Biochemist: A phenylalanine stands out from a helix in this site on mouse Fgd5, or FYVE, RhoGEF and PH domain-containing protein 5. The binder facing it is a nanobody.

The target sequence is: RALVIAQELLSSEKAYVQMLQHLSLDFHGAVLRALENVEQEGREPLAQEELRQGLRELPAICDLHQGILESLEQRLGDCGEGQPQVADIFLAREQEFEHHAAHILQFDRYLGLLAESCLLSPRLATTVREFEQSSQGGGQSMKHRMLRVVQRLFQYQVLLTDYLNNLCPDSAEYDNTQSALTLISKVTDRANES

The starting nanobody is: QLQLVETGGGLVKPGGSLRLSCVVSGFTFSRYFMAWVRQAPGKELEWVSAISPGGSHTEYEDSVKGRFTISTDNAKNTLYLQMSSLKPEDTAVYYCARESVYMRSDSEYFDHWGQGTQVTVSS

In silico complex, binder last:
């Protein structure tokens, strides 16, 4: 049962990384180029520079989750019928999760800046619309896709809680999973306090 | 048995208000992102609003921001959508949905849905 939940953590992380890669590599680059063209025309509002700075956080978030995915693949690829050991993957990345929390605290602000920038730049609005209509989008708005960054942290809480409930309380993995839940809860609490 | 039951739909004039309710059973309501999703006649499903576990973070689609308020009452296991300043384009079937943590495609973003409640905004 614990292994099944760990495998769900792996499969959901794979899908999440694919979404982040699309955001951080394809969309992010196109948006930055569109903002650069607005700046050259001398019409850049101060809000667009703040948006530009905020979008730079996406590559760091993608790197964090790529590392988590790679570690999960290694641990669960070699895990036969034994109890999985995945909680330390999260514990090893405390500093990276704190960085993720800082981005989350600014998430509503960045979405507002993106919406305002789209009103001022038809090119940016087209870029956002095309990304929303891509095969990765499934018809969901850019705001809904970016909300997934916040949602993933709460998904970890659900998955790790279910995982914990299927571990032996005397095991080291139980203790590590409690610690990982404490770490993730600290991050989500900081995200909610803004 | 996991269930989501929407109520509160109806016919309302433009500018009016409605409050939708979604009573939940069969899971720990306060641990999941919950959402309202709507489908206008002949249109695709459209995400409307979402609320984080515990209710501390809310998000809204641009066309409803400032007019709709998502909230929860954990004691009653109920999700709400307070709708005000309703417009004819808000006419749709409104669904309560739970975010999936075990399914990974965009078409499986929500794993449980209610049957929906009709909202009609008409003169």
């Amino acid at each position: 049962r614990a292994l099944v939940i760990a495998q769900e953590l792996l499969s959901s992380e794979k899908a999440y990384v694919q979404m982040l890669q699309h955001l951080s590599l394809d969309f992010h680059g196109a948006v930055l180029r569109a903002l650069e063209n607005v700046e050259q025309e001398g019409r850049e509002p101060l809000a667009q520079e703040e948006l530009r700075q905020g979008l730079r956080e996406l590559p760091a978030i993608c790197d964090l989750h790529q590392g988590i995915l790679e570690s999960l693949e290694q641990r669960l690829g070699d895990c036969g019928e034994g109890q999985p050991q995945v909680a330390d993957i999260f514990l090893a990345r405390e500093q990276e999760f704190e960085h993720h929390a800082a981005h989350i605290l600014q998430f509503d602000r960045y979405l507002g800046l993106l919406a305002e920038s789209c009103l001022l730049s038809p090119r940016l609005a087209t870029t956002v619309r095309e990304f929303e209509q891509s095969s990765q989008g499934g018809g969901q708005s850019m705001k809904h896709r970016m909300l997934r960054v916040v949602q993933r942290l709460f998904q970890y809480q659900v998955l790790l809680t279910d995982y914990l409930n299927n571990l032996c309380p005397d095991s080291a993995e139980y203790d590590n999973t409690q610690s990982a839940l404490t770490l993730i809860s600290k991050v989500t609490d900081r995200a909610n306090e803004s | 048995q996991l269930q989501l039951v929407e109520t509160g739909g109806g016919l309302v004039k433009p500018g009016g208000s409605l409050r939708l309710s979604c009573v939940v059973s069969g899971f720990t309501f306060s641990r999941y992102f919950m959402a309202w999703v709507r489908q206008a006649p002949g249109k695709e499903l459209e995400w409307v609003s979402a609320i984080s576990p515990g209710g501390s973070h809310t998000e809204y689609e641009d066309s409803v921001k400032g007019r709709f308020t998502i909230s929860t009452d954990n004691a009653k296991n109920t999700l709400y959508l307070q709708m005000s300043s309703l417009k004819p384009e808000d006419t749709a079937v409104y669904y309560c949905a739970r975010e999936s943590v075990y399914m990974r495609s965009d078409s499986e973003y929500f794993d449980h849905w209610g049957q929906g409640t009709q909202v009609t905004v008409s003169s």

How do the two meet?

Structural biologist: Every structure and binding effect here is computed, not measured. Numbering runs sequentially along each chain, with no antibody scheme. That phenylalanine is the target's F154, and it lies against the binder's CDR1 and CDR2 loops. CDR3 reaches across the mostly helical site, from target E8 to H144. We compare each mutant with the reference, the best design so far, beginning with your starting sequence.

Biochemist: Binder A50, in CDR2, only grazes target L147. Would A50L help or hurt the interaction?

Structural biologist: Neither, really, by prediction, so the reference stays. The leucine does rest against L147, but binder E59 loses its own packing there, and other contacts shift. The edit may simply trade one contact for another.

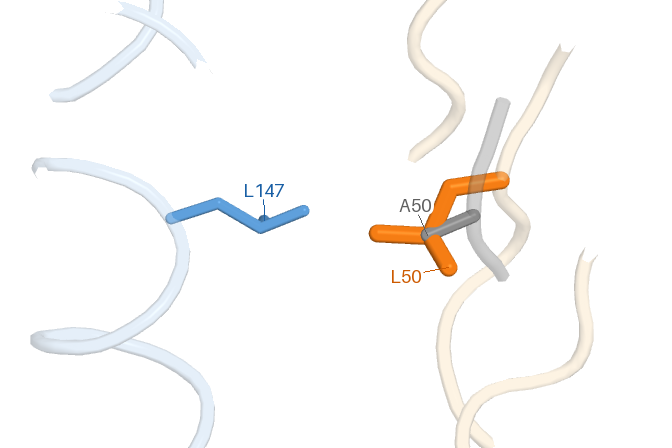
A50L beside target L147, with the old side chain in gray, the new one in orange and the target in blue. These views use one predicted model apiece and draw its polar contacts as dashes; the text follows the consensus of the predictions, so the two can differ.

Biochemist: In CDR3, binder R104 forms a salt bridge with target E8 and leans on S11. Does binding rise after R104T?

Structural biologist: No, predicted binding stays flat, and we keep the arginine. The mutant's pose is too uncertain to say what threonine touches. It cannot form a salt bridge, so that charge pair probably contributes little, as is common where water competes for both partners.

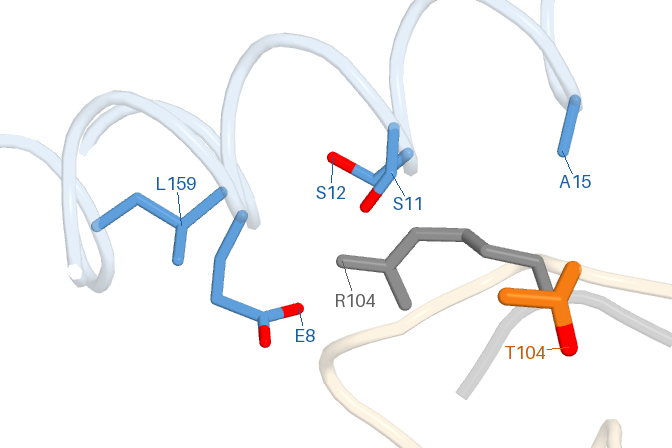
R104T with target E8, S11, S12, A15 and L159.

Biochemist: Back to binder A50 and its glancing contact with target L147. Assuming A50S were built, would it beat the reference?

Structural biologist: Most likely, yes. It is predicted to bind better and becomes the reference. Serine only brushes target H144 and L147, but elsewhere binder E99 gains a hydrogen bond to H144 and binder D106 a salt bridge to R145, while some other contacts drop away. A small polar residue may suit this neighborhood better than alanine or leucine, though its own contacts don't explain the gain.

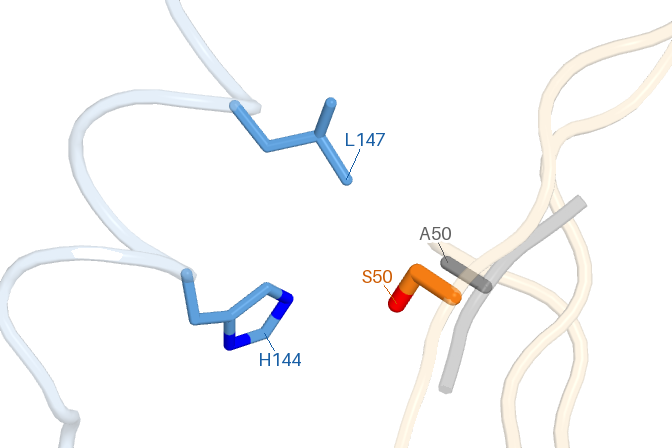
A50S next to target H144 and L147.

Biochemist: So E99, in the binder's CDR3, now hydrogen-bonds to target H144. What's the binding outcome of E99S?

Structural biologist: A large predicted reduction, so glutamate stays. There is no reliable pose to inspect. My inference is that serine lacks both the reach and the charge to engage the polar patch around H144.

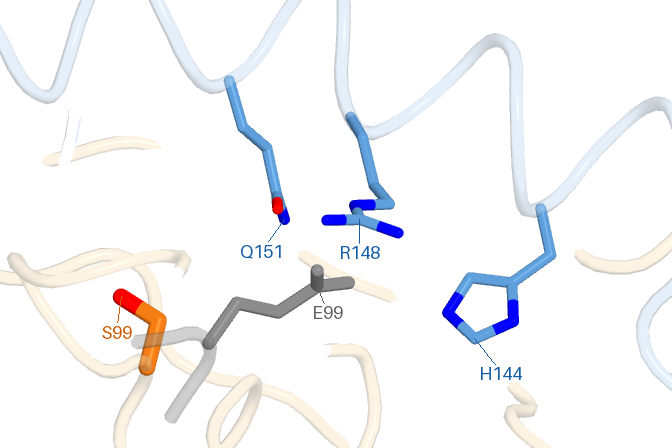
E99S among target H144, R148 and Q151.

Biochemist: Binder F33, in CDR1, lies against target L147, Q151 and F154. Is F33Y a help or a hindrance?

Structural biologist: Neither, in the predictions, and the reference is unchanged. Tyrosine covers the same residues. CDR2 picks up hydrogen bonds to target N192, while some packing is lost elsewhere. The ring seems to do the work, with the added hydroxyl finding no partner of its own.

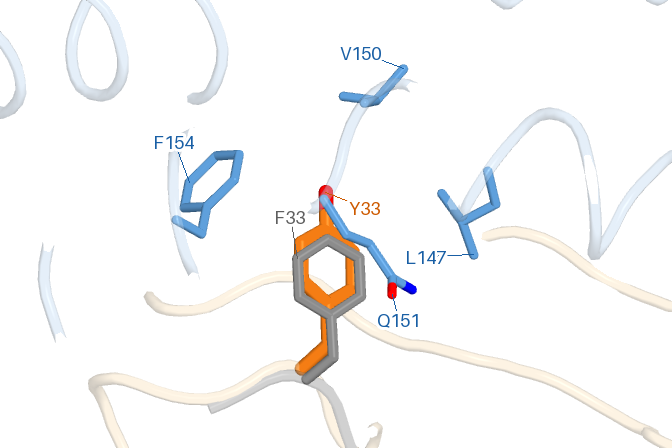
F33Y facing target L147, V150, Q151 and F154.

Biochemist: Binder P53, in CDR2, also sits against target F154. Tell me whether binding rises after P53W.

Structural biologist: No, it is predicted to fall sharply, and proline is retained. The mutant cannot be placed with confidence, so the reason is a guess. Proline is compact and restricts the backbone, whereas tryptophan could both crowd F154 and loosen the turn.

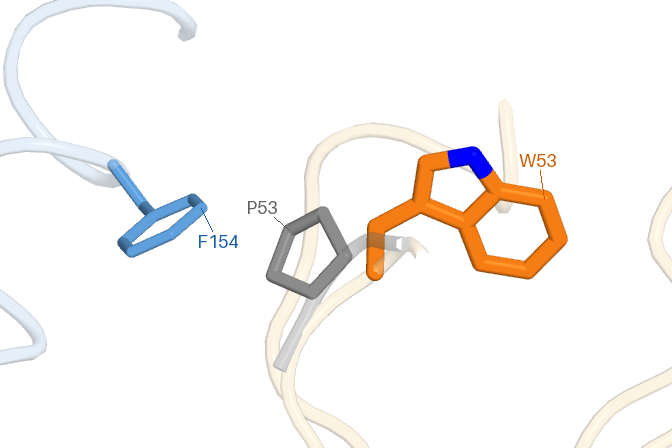
P53W beside target F154.

Biochemist: Suppose tryptophan goes in at binder F33 instead, over target L147, Q151 and F154. Would F33W outdo the reference?

Structural biologist: Most likely, yes. Computed binding improves, and F33W is carried forward with A50S. Tryptophan keeps the same partners, and the backbone of binder Y60 gains a hydrogen bond to target K143, although some packing elsewhere disappears. The broader indole probably covers this largely nonpolar patch more fully than phenylalanine or tyrosine does.

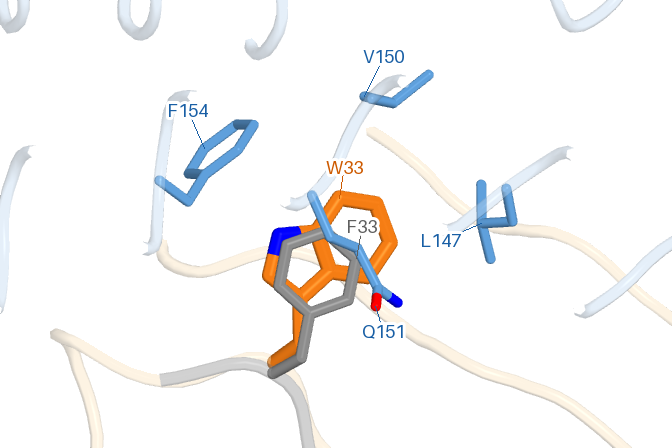
F33W with target L147, V150, Q151 and F154.

Biochemist: In CDR3, binder V101 nestles against target Q155, V158 and L159, while binder D106 now just skims Q136. What comes of V101E and D106H together?

Structural biologist: A steep reduction in predicted binding, so neither is kept. The new contacts are uncertain. Putting a carboxylate against valine and leucine would mean shedding water without a compensating charge, which makes V101E a plausible cause. But the edits come together, and I can't separate their effects.

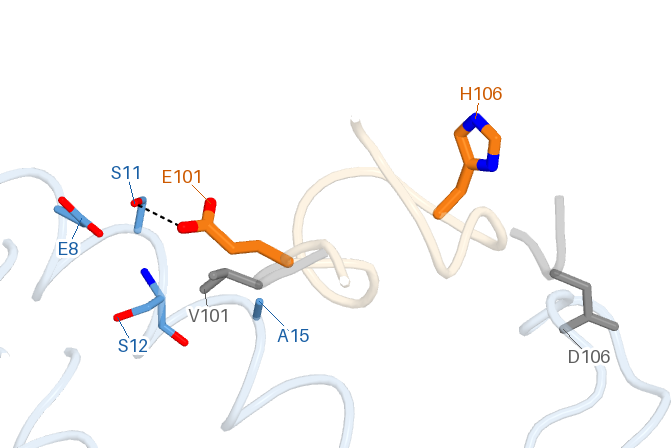
V101E and D106H, with the old binder laid onto the new pose and target E8, S11, S12 and A15 drawn.

Biochemist: Binder H57, in CDR2, makes only faint contact with target D108 and L147, as binder D106 does with Q136. Would H57N plus D106Q help or hurt?

Structural biologist: Hurt, and badly, according to the prediction. The reference stands. No trustworthy pose emerges, and such light contacts don't explain so large a loss. Either edit might disturb the shape of its loop.

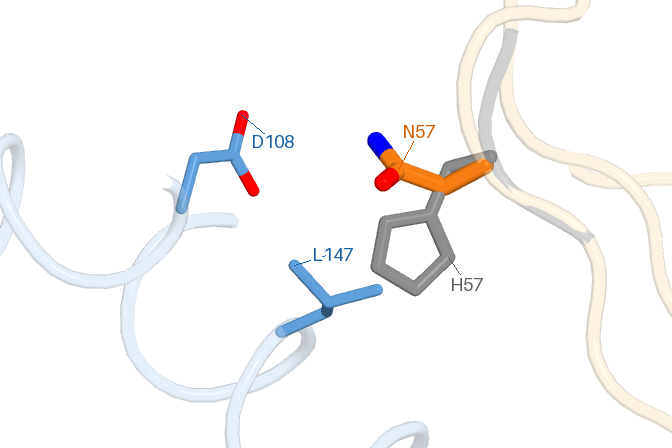
H57N near target D108 and L147, with the old binder laid onto the new pose.

Biochemist: Binder E59, in CDR2, rests on target L111 and L147, close to the like charge of D108. Does binding rise if E59Y is paired with D106E, which replaces that aspartate near target Q136?

Structural biologist: Yes, modelled binding rises, and both edits join the reference. Y59 lies against target D108 and L147, while E106 reaches target M19 and hydrogen-bonds to H22. Tyrosine plausibly relieves the repulsion between acids while preserving packing. Glutamate keeps the charge at 106 and adds length, which may bring another helix within reach. Neither edit can take the credit alone.

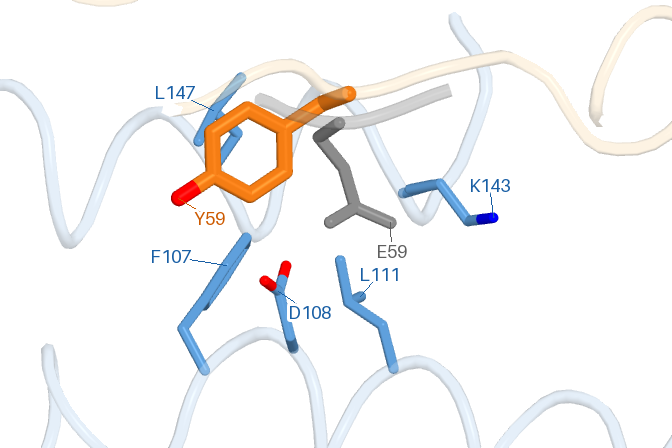
E59Y among target F107, D108, L111, K143 and L147.

Biochemist: In this reference, binder E99 lies against target H144, hydrogen-bonds to it and to Q151, and forms a salt bridge with R148. If E99N were built, would it come out ahead?

Structural biologist: Probably not; it is expected to fall short, so E99 remains. Asparagine hardly reaches Q151, and the neighboring binder residues S100 and V101 lose contacts with target Q155. Taken with E99S, this suggests that a short, neutral polar side chain isn't enough. Whether length or charge matters more is open, since both edits remove both.

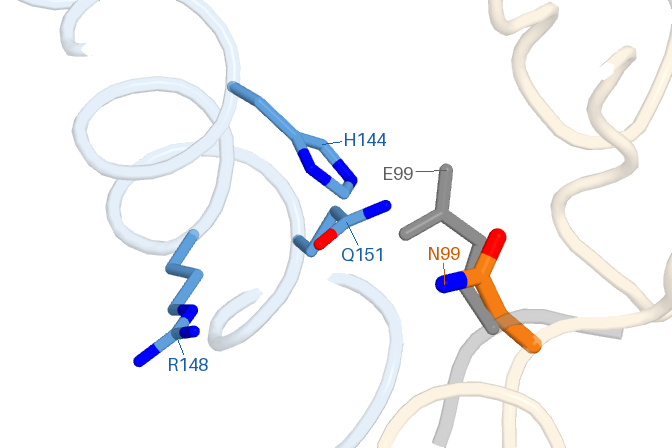
E99N with target H144, R148 and Q151.

Biochemist: Binder S107, in CDR3, has no consistent contact with the target. What does S107F do to binding?

Structural biologist: It brings a predicted improvement, and this mutant becomes the reference. The ring settles against Q136 and G137 in a target loop. Binder S100 also gains a hydrogen bond to target R148, and the backbones of V101 and M103 bond to target S12. The added packing may help seat the whole of CDR3.

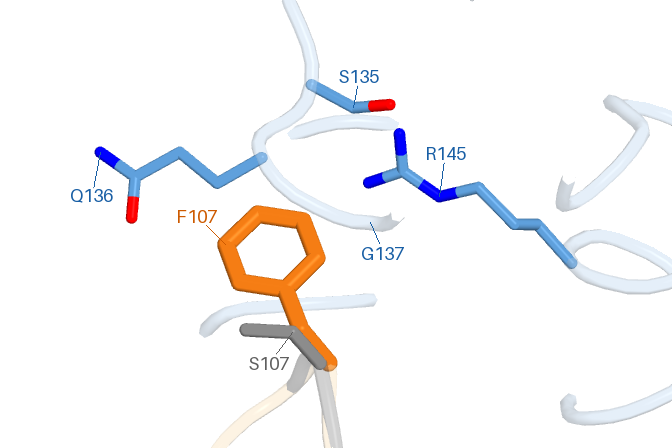
S107F beside target S135, Q136, G137 and R145.

Biochemist: With binder F107 now against target Q136 and G137, would F107T help or hurt?

Structural biologist: Neither, really. The two are predicted to be about even, so phenylalanine stays. Threonine touches the same loop residues, though binder E106 loses its polar links to target H22 and R145 and contacts appear elsewhere. Apparently an aromatic ring isn't required, and a methyl group more than serine may be enough.

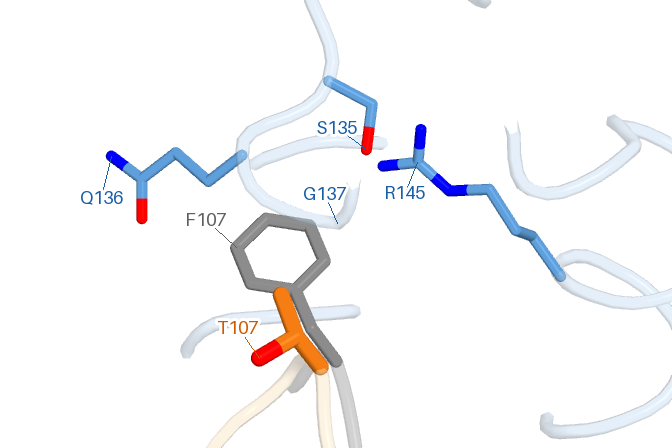
F107T beside target S135, Q136, G137 and R145.

Biochemist: Binder Y102, in CDR3, lies along target E8 and L159 and hydrogen-bonds to D162. Does binding go up with Y102N?

Structural biologist: No, computed binding stays level, and the reference keeps tyrosine. Asparagine still touches E8 and now hydrogen-bonds to it, while binder R31 forms a salt bridge with D162. These gains may offset the loss of the ring and of CDR3's hydrogen bonds from S100, V101 and M103 to target R148 and S12.

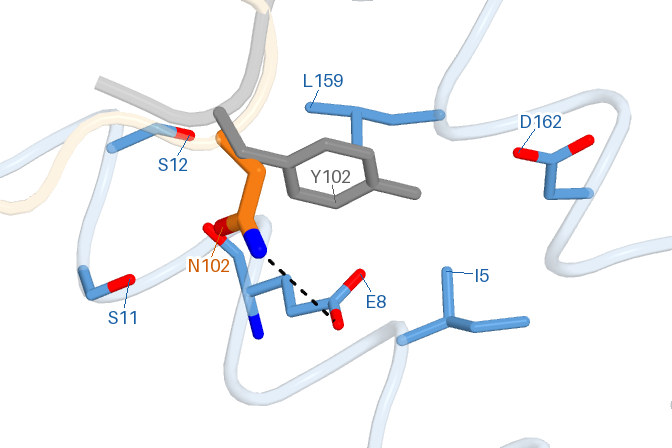
Y102N with target I5, E8, S11, S12, L159 and D162.

Biochemist: Which design ranks highest overall?

Structural biologist: The one carrying F33W, A50S, E59Y, D106E and S107F. It is predicted to bind far better than the start, and its interface is modelled with confidence.

Its sequence is: QLQLVETGGGLVKPGGSLRLSCVVSGFTFSRYWMAWVRQAPGKELEWVSSISPGGSHTYYEDSVKGRFTISTDNAKNTLYLQMSSLKPEDTAVYYCARESVYMRSEFEYFDHWGQGTQVTVSS

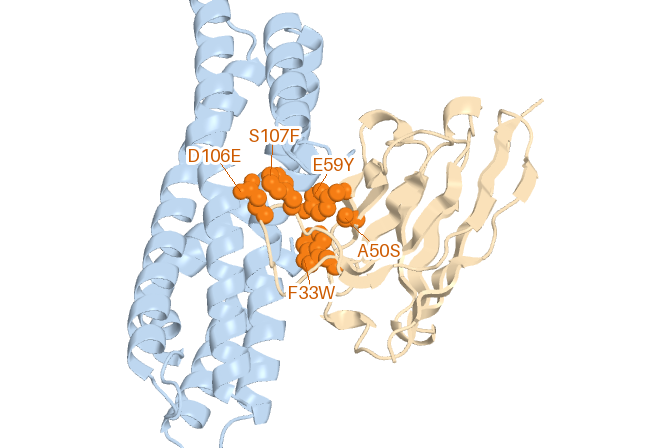
The whole final complex, with the target in pale blue, the binder in pale orange and side chains that differ from the start as orange spheres.

Biochemist: Then what does this target want from a binder?

Structural biologist: The predictions favor a broad aromatic at binder position 33, over target L147, Q151 and F154, with compact P53 alongside and a small polar residue at 50. They favor glutamate at 99 to engage target H144, R148 and Q151, and a side chain at 107 that can lie against the target's Q136 and G137, whether phenylalanine or threonine. Tyrosine at 59, beside target D108, and glutamate at 106, near target H22 and R145, are favored as a pair. Binder positions 102 and 104 look more forgiving, each tolerating a smaller polar residue.

The predictions argue against bulk at 53 and short, neutral side chains at 99. They also favor keeping nonpolar V101 against target V158 and L159, and leaving binder H57 alone, though both cautions come from mutants that also remove the acid at 106.